Engineer: The target is a DUF3558 domain-containing protein from Gordonia: MSIDPTTATDAAGTDGQTLRGCRWRYITGKHSGWSIAQFVGNSASLAADKAKFRSGDDIWLADLSINGRVVGLHRSAQLADCDTYVQSGRAGVHTVAMYVGPTPPPPSEICDRALAFTRATISKMPL

The starting nanobody, numbered sequentially along the chain, is: EVQLVESGGGLVQAGGSLRLSCVASGITDPLFYTAWYRQPPGNERDWVATIADEDTDYADSVKGRFTVSRDNAKNTLYLQMNSLEPEDTATYYCWDKLRRIWGQGTLVTVSS

The predicted pose of the binder on its target:
Amino acid sequence: MSIDPTTATDAAGTDGQTLRGCRWRYITGKHSGWSIAQFVGNSASLAADKAKFRSGDDIWLADLSINGRVVGLHRSAQLADCDTYVQSGRAGVHTVAMYVGPTPPPPSEICDRALAFTRATISKMPL
Amino acid sequence: EVQLVESGGGLVQAGGSLRLSCVASGITDPLFYTAWYRQPPGNERDWVATIADEDTDYADSVKGRFTVSRDNAKNTLYLQMNSLEPEDTATYYCWDKLRRIWGQGTLVTVSS
Repeated sequence: MSIDPTTATDAAGTDGQTLRGCRWRYITGKHSGWSIAQFVGNSASLAADKAKFRSGDDIWLADLSINGRVVGLHRSAQLADCDTYVQSGRAGVHTVAMYVGPTPPPPSEICDRALAFTRATISKMPL
Repeated sequence: EVQLVESGGGLVQAGGSLRLSCVASGITDPLFYTAWYRQPPGNERDWVATIADEDTDYADSVKGRFTVSRDNAKNTLYLQMNSLEPEDTATYYCWDKLRRIWGQGTLVTVSS
């Protein structure tokens, strides 16, 4: 599944926090269901971002290293999503892969898509 | 300050209907990746329904009875609940995935 660049749209920032980015839909024919978003927020650190996920539905996976940078990894127990976090200067870059549809893929496939997007874009995230 | 505020809860007889609303304030973009959860008394929060962009999905226990929708012009997420059962009694919360925020909840009580 490839990302269709014509589906990119902006996401505005939230109150006092600058949340900027784009989201894309994957084009897979019938019952697409897939989407990905990448956005920048004013998170002070990965630890601060982890503190915001207090739903009781959170599954924190082991942090990864991509190109020498720490990558946080989170999914929901009940939603078909997976997020990565990369510190970029004073900001956090979040990548969310999500599936909404009748036959959700395994959680590992969802995280693999978030990570693939992260690997493909991490060199563009300032240190 | 960005807030999600749920409304529309109340007491309803089994077999009845309610429509819940979740209004986002302090934002300029539509809600895109949002979900309804519910917390029955004395239990953990359970997922109910998701709307991500134009795609929707539902927990098996509510399929065919509940419908999630969104009105982007009003920054409002809706949950239409039909054929309510006593097991649907819970505090219902909306969740915005991108902003990582919860609403304060609205109580639904379904009497037998």

Analyst: Every structure and outcome here is computed, and no binding has been measured.

Engineer: What does L98E+R99G do in CDR3?

Analyst: It ranks far lower than the starting design, which remains the parent. Binder L98 rests against target F39, while binder R99 only grazes the target. The variant has no reliable pose, but a charged glutamate plausibly suits that aromatic neighbor poorly.

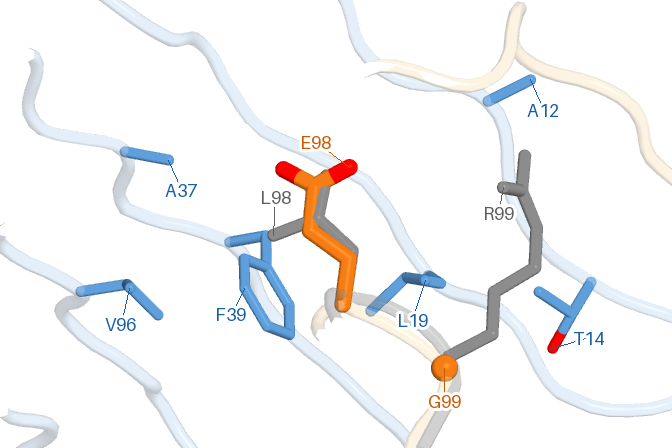
L98E+R99G near target L19 and F39, with old side chains gray, new ones orange and target residues blue. Throughout, dashed lines are the polar contacts of just the one model drawn; only those that persist from model to model count as bonds in the text.

Engineer: And D29G+D57T, in CDR1 and CDR2?

Analyst: That comes out ahead in the prediction and becomes the parent. Glycine gives up binder D29's contacts with target A11 and A12. Binder T57, however, packs against target V100 and hydrogen-bonds to the backbone of G101, both of which the aspartate only brushed. That may outweigh the loss, though neither mutation appears alone.

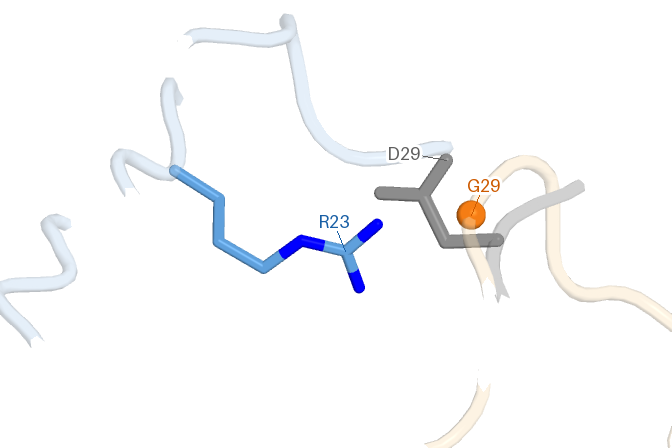
D29G, shown with target R23.

Engineer: How does Y33R+D53V fare?

Analyst: It is a large predicted loss, with no dependable pose. In CDR1, binder Y33 hydrogen-bonds to target S35 and lies against V96 and M98, whereas binder D53 has no consistent contact. The likelier problem is trading an aromatic ring for a charge on those nonpolar strand residues.

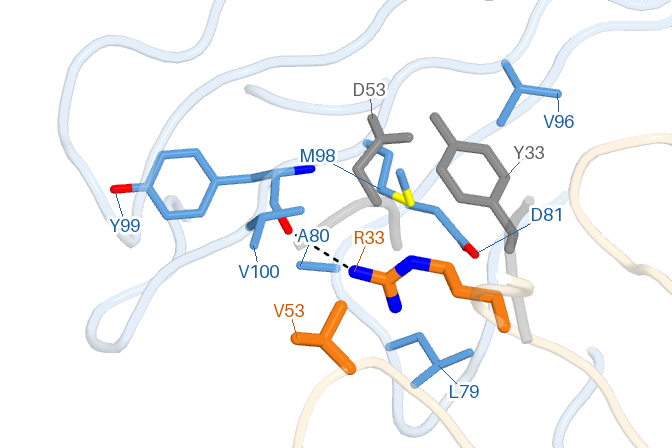
Y33R+D53V, with target D81, V96, M98 and V100.

Engineer: What about G29W+L98W?

Analyst: It falls far behind in the prediction. Binder G29 makes no lasting contact, and binder L98 fits against target F39 and V96. Tryptophan may be too bulky there, but without a trustworthy pose the cause stays open.

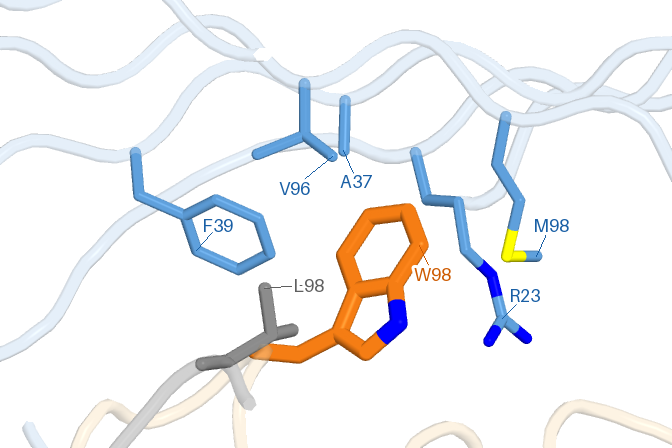
L98W beside target A37, F39 and V96.

Engineer: What happens with P30A+F32W+D55E?

Analyst: It is expected to reduce affinity sharply. Binder W32 reaches target R23, where phenylalanine had no stable contact, and binder E55 keeps the aspartate's packing on target V100. However, binder A30 loses the proline's faint touch on target R23, and binder T57 loses its bond to target G101. These small changes hardly explain the size of the drop.

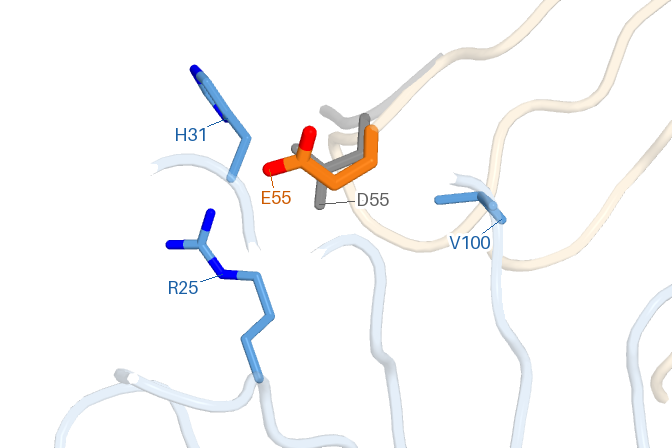
D55E near target R25, H31 and V100.

Engineer: And G29E+Y33T?

Analyst: It ranks much lower, and its placement is uncertain. Binder G29 has no contacts to lose. Threonine at binder position 33 keeps a hydroxyl, but is probably too short to span target S35, V96 and M98 as tyrosine does.

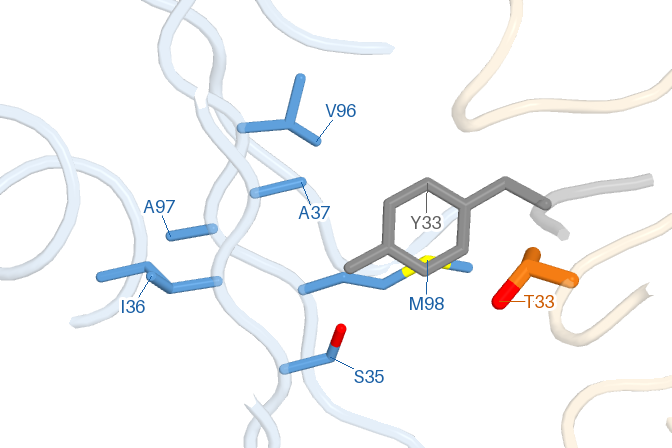
Y33T facing target S35, V96 and M98.

Engineer: How about F32Y+D55Y?

Analyst: This is a predicted loss. Binder Y32 gains a hydrogen bond to target T9 and packing on R23, while binder Y55 extends from target V100 to G101. Meanwhile binder T57 loses its hold on those two residues, and framework W47 loses its backbone bond to target Q78. The new rings may be displacing more useful contacts.

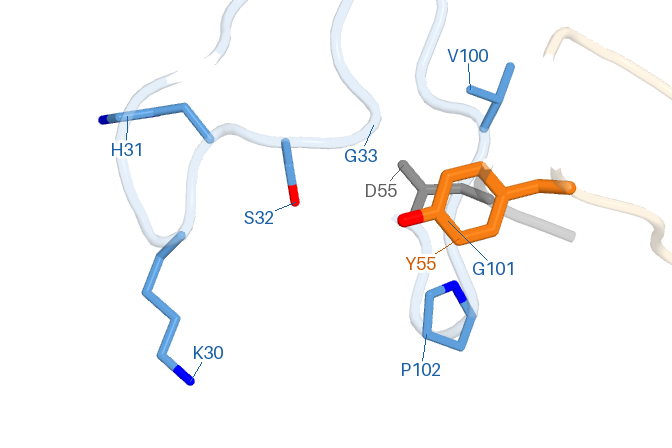
D55Y alongside target V100, G101 and P102.

Engineer: What does F32W+L98W give?

Analyst: It comes out well behind in the prediction. Binder W32 gains target T9, A11 and R23, and binder W98 keeps target F39 but swaps V96 for A11. Hydrogen bonds from binder W47 to target Q78 and from binder T57 to target G101 vanish, suggesting that the added bulk disturbs the fit elsewhere.

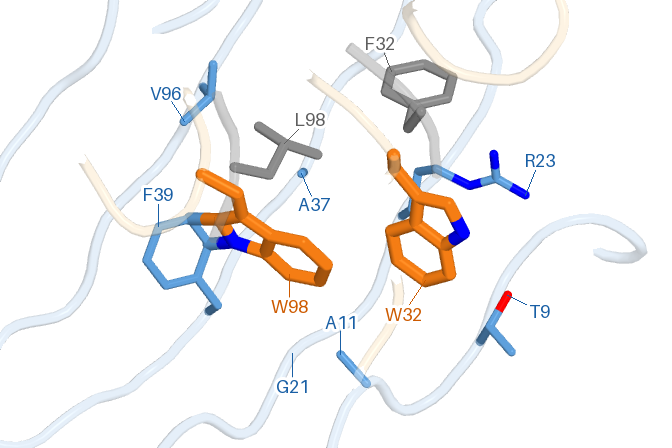
F32W+L98W with target T9, A11, R23 and F39.

Engineer: And Y33F+D55N?

Analyst: It ranks lower. Binder F33 still covers target S35, V96 and M98 and adds A37, but has no hydroxyl to bond with S35. Binder N55 keeps target V100 and adds G33. The pose also moves, so the missing hydroxyl is only one possible cause.

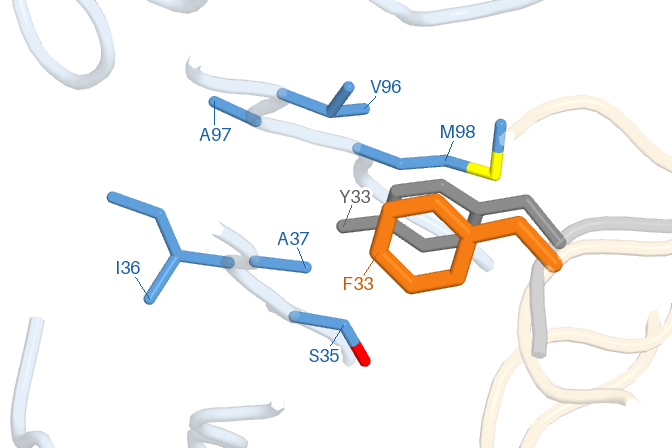
Y33F against target S35, A37, V96 and M98.

Engineer: What about Y33V+K97W?

Analyst: A steep reduction in affinity is expected, and the binder repositions. Binder V33 retains only target M98. In CDR3, K97 forms salt bridges with target D81 and D83; tryptophan hydrogen-bonds to D81 and packs on V96 and M98, but cannot pair with either charge. Both mutations plausibly hurt.

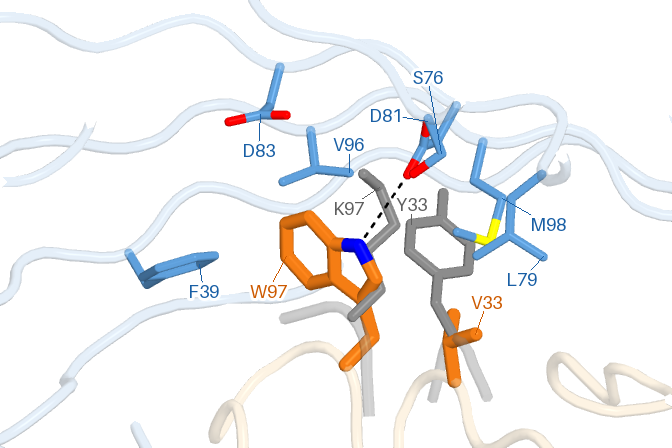
Y33V+K97W near target D81, D83, V96 and M98.

Engineer: How does Y33N+E54K rank?

Analyst: Far below the parent, with no convincing pose. Binder E54 only skims target H31. The stronger suspect is the small, polar asparagine, a poor substitute for binder Y33's ring over target V96 and M98.

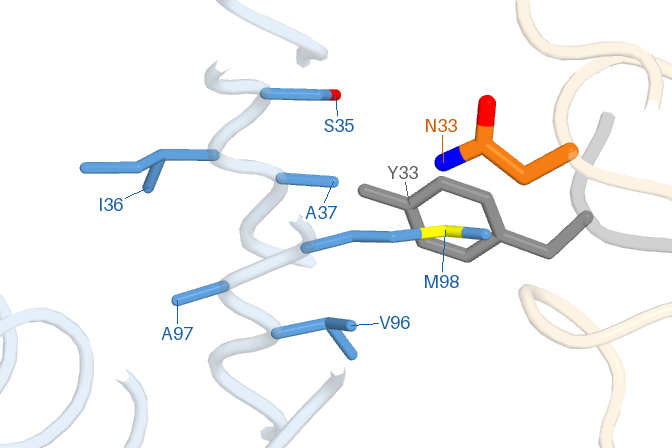
Y33N beside target S35, V96 and M98.

Engineer: And F32G+Y33K?

Analyst: It is a heavy predicted loss, and no pose can be trusted. Binder F32 has no persistent target contact, though glycine could loosen CDR1. Lysine puts a charge where binder Y33 meets the target's nonpolar patch.

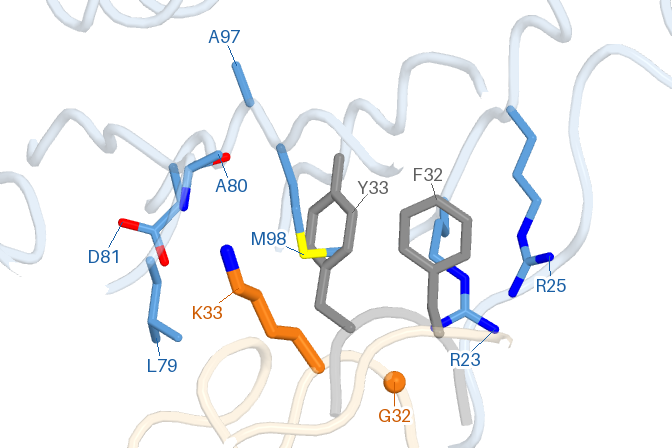
F32G+Y33K with target R23, R25, D81 and M98.

Engineer: What does T28D+T50L do?

Analyst: It ranks higher and becomes the parent. Binder T28 hydrogen-bonds to the backbone of target A12; in the shifted pose, binder D28 instead pairs backbone to backbone with target T18 and L19. In CDR2, L50 packs on target M98, which threonine scarcely reached, and a larger nonpolar side chain plausibly suits that methionine. Binder P30 and F32 gain target A11, although binder Y33 and T57 lose their hydrogen bonds. Neither mutation can take sole credit.

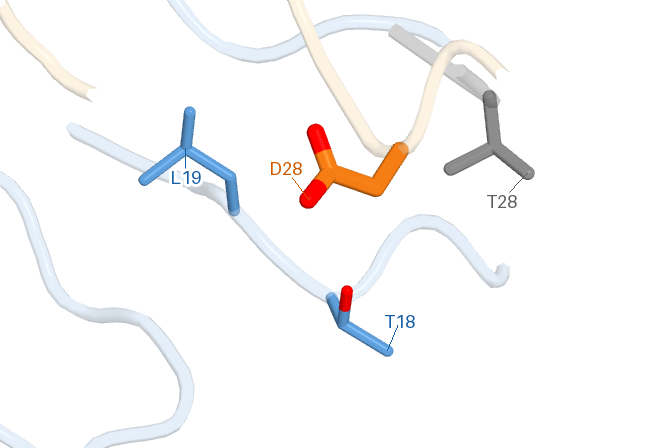
T28D next to target T18 and L19.

Engineer: What about G29E+R100N?

Analyst: The prediction is about level, so the parent stays. In CDR3, N100 keeps arginine's packing on target F53 and adds a hydrogen bond to the backbone of K52. Binder E29, like glycine, hardly touches the target, and binder D28's backbone pairing disappears. Gains and losses may cancel.

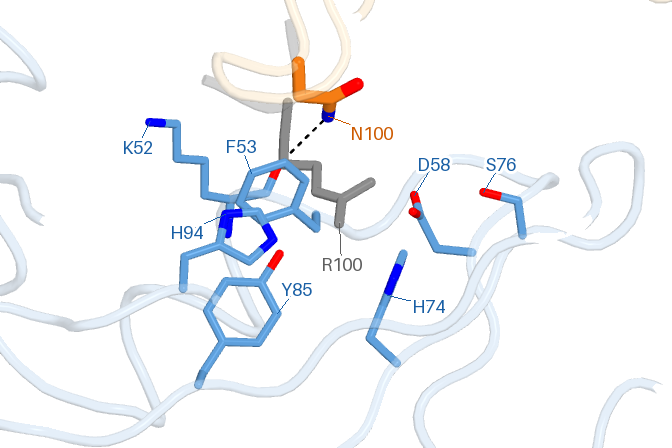
R100N near target K52, F53 and H94.

Engineer: And G29E+E54D?

Analyst: It lands far behind in the prediction. Binder E29 now lies against target D10 and A11, possibly bringing like charges too close. Shortening binder E54 moves its salt bridge from target R23 to R25. Binder D28 loses its backbone pairing, though binder Y33 regains its bond to target S35.

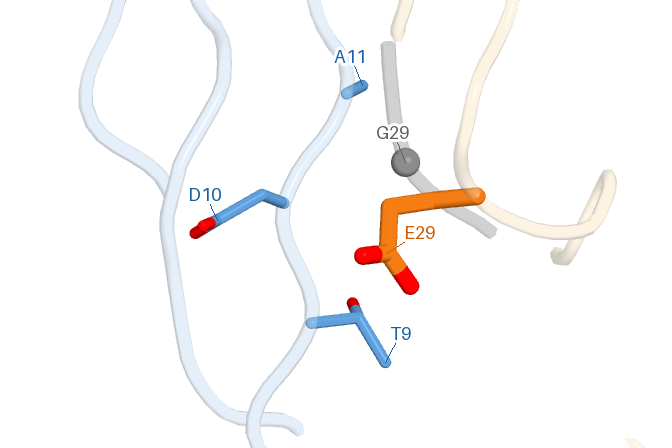
G29E beside target T9, D10 and A11.

Engineer: How does G29E+T56P+R100N fare?

Analyst: It is a predicted gain and becomes the parent. Binder E29 packs on target A11 and L19, and binder N100 bonds to the backbone of target K52 while keeping F53. Binder D28 trades its backbone pairing for target T14, binder F32 gains target A37, and binder Y33 recovers its bond to target S35.

Only T56P separates this from G29E+R100N, so proline appears to help in this combination. It merely brushes target V100, where threonine had no regular contact, so an indirect effect such as stiffening CDR2 seems likelier.

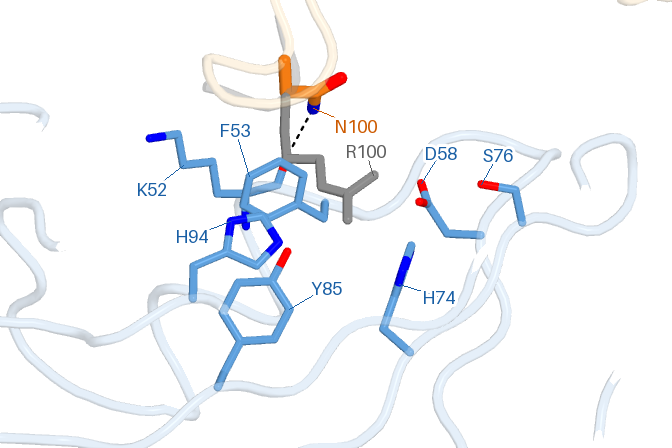
R100N with target K52, F53 and H94.

Engineer: Which design is best overall?

Analyst: That last variant, which ranks far above the start and has a confidently predicted interface. It carries T28D+D29E+T50L+T56P+D57T+R100N: EVQLVESGGGLVQAGGSLRLSCVASGIDEPLFYTAWYRQPPGNERDWVALIADEDPTYADSVKGRFTVSRDNAKNTLYLQMNSLEPEDTATYYCWDKLRNIWGQGTLVTVSS

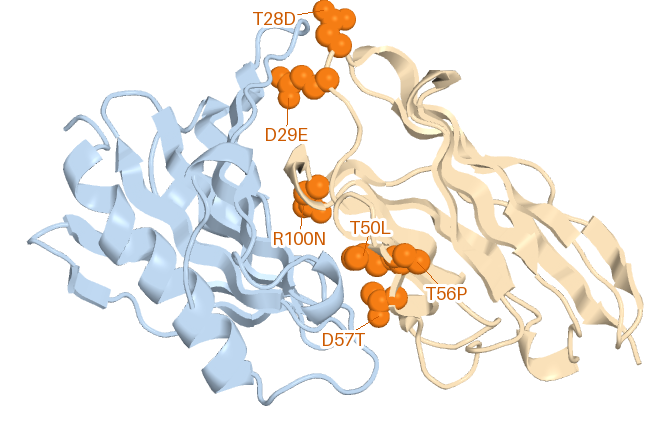
The final complex, with the target pale blue, the binder pale orange and side chains that differ from the start as orange spheres.

Engineer: What does this target want from a binder?

Analyst: The predictions favor nonpolar packing on its strands, bordered by polar contacts. Binder Y33 covers target A37, F39, V96 and M98 and bonds to S35. Binder leucines at 50 and 98 meet target M98 and F39 respectively, and binder K97 supplies a positive charge for target D81 and D83.

Around that core, the predictions favor binder T57 against target V100, supported by proline at 56, and accommodate binder N100 by target K52 and F53. Framework R45 and W47 hold target Q78 through backbone bonds.

They disfavor replacing binder Y33 or K97, putting charge or extra bulk at 98, and enlarging F32, although those changes always come with other mutations. New contacts bring no predicted gain by themselves, particularly when established hydrogen bonds are lost elsewhere.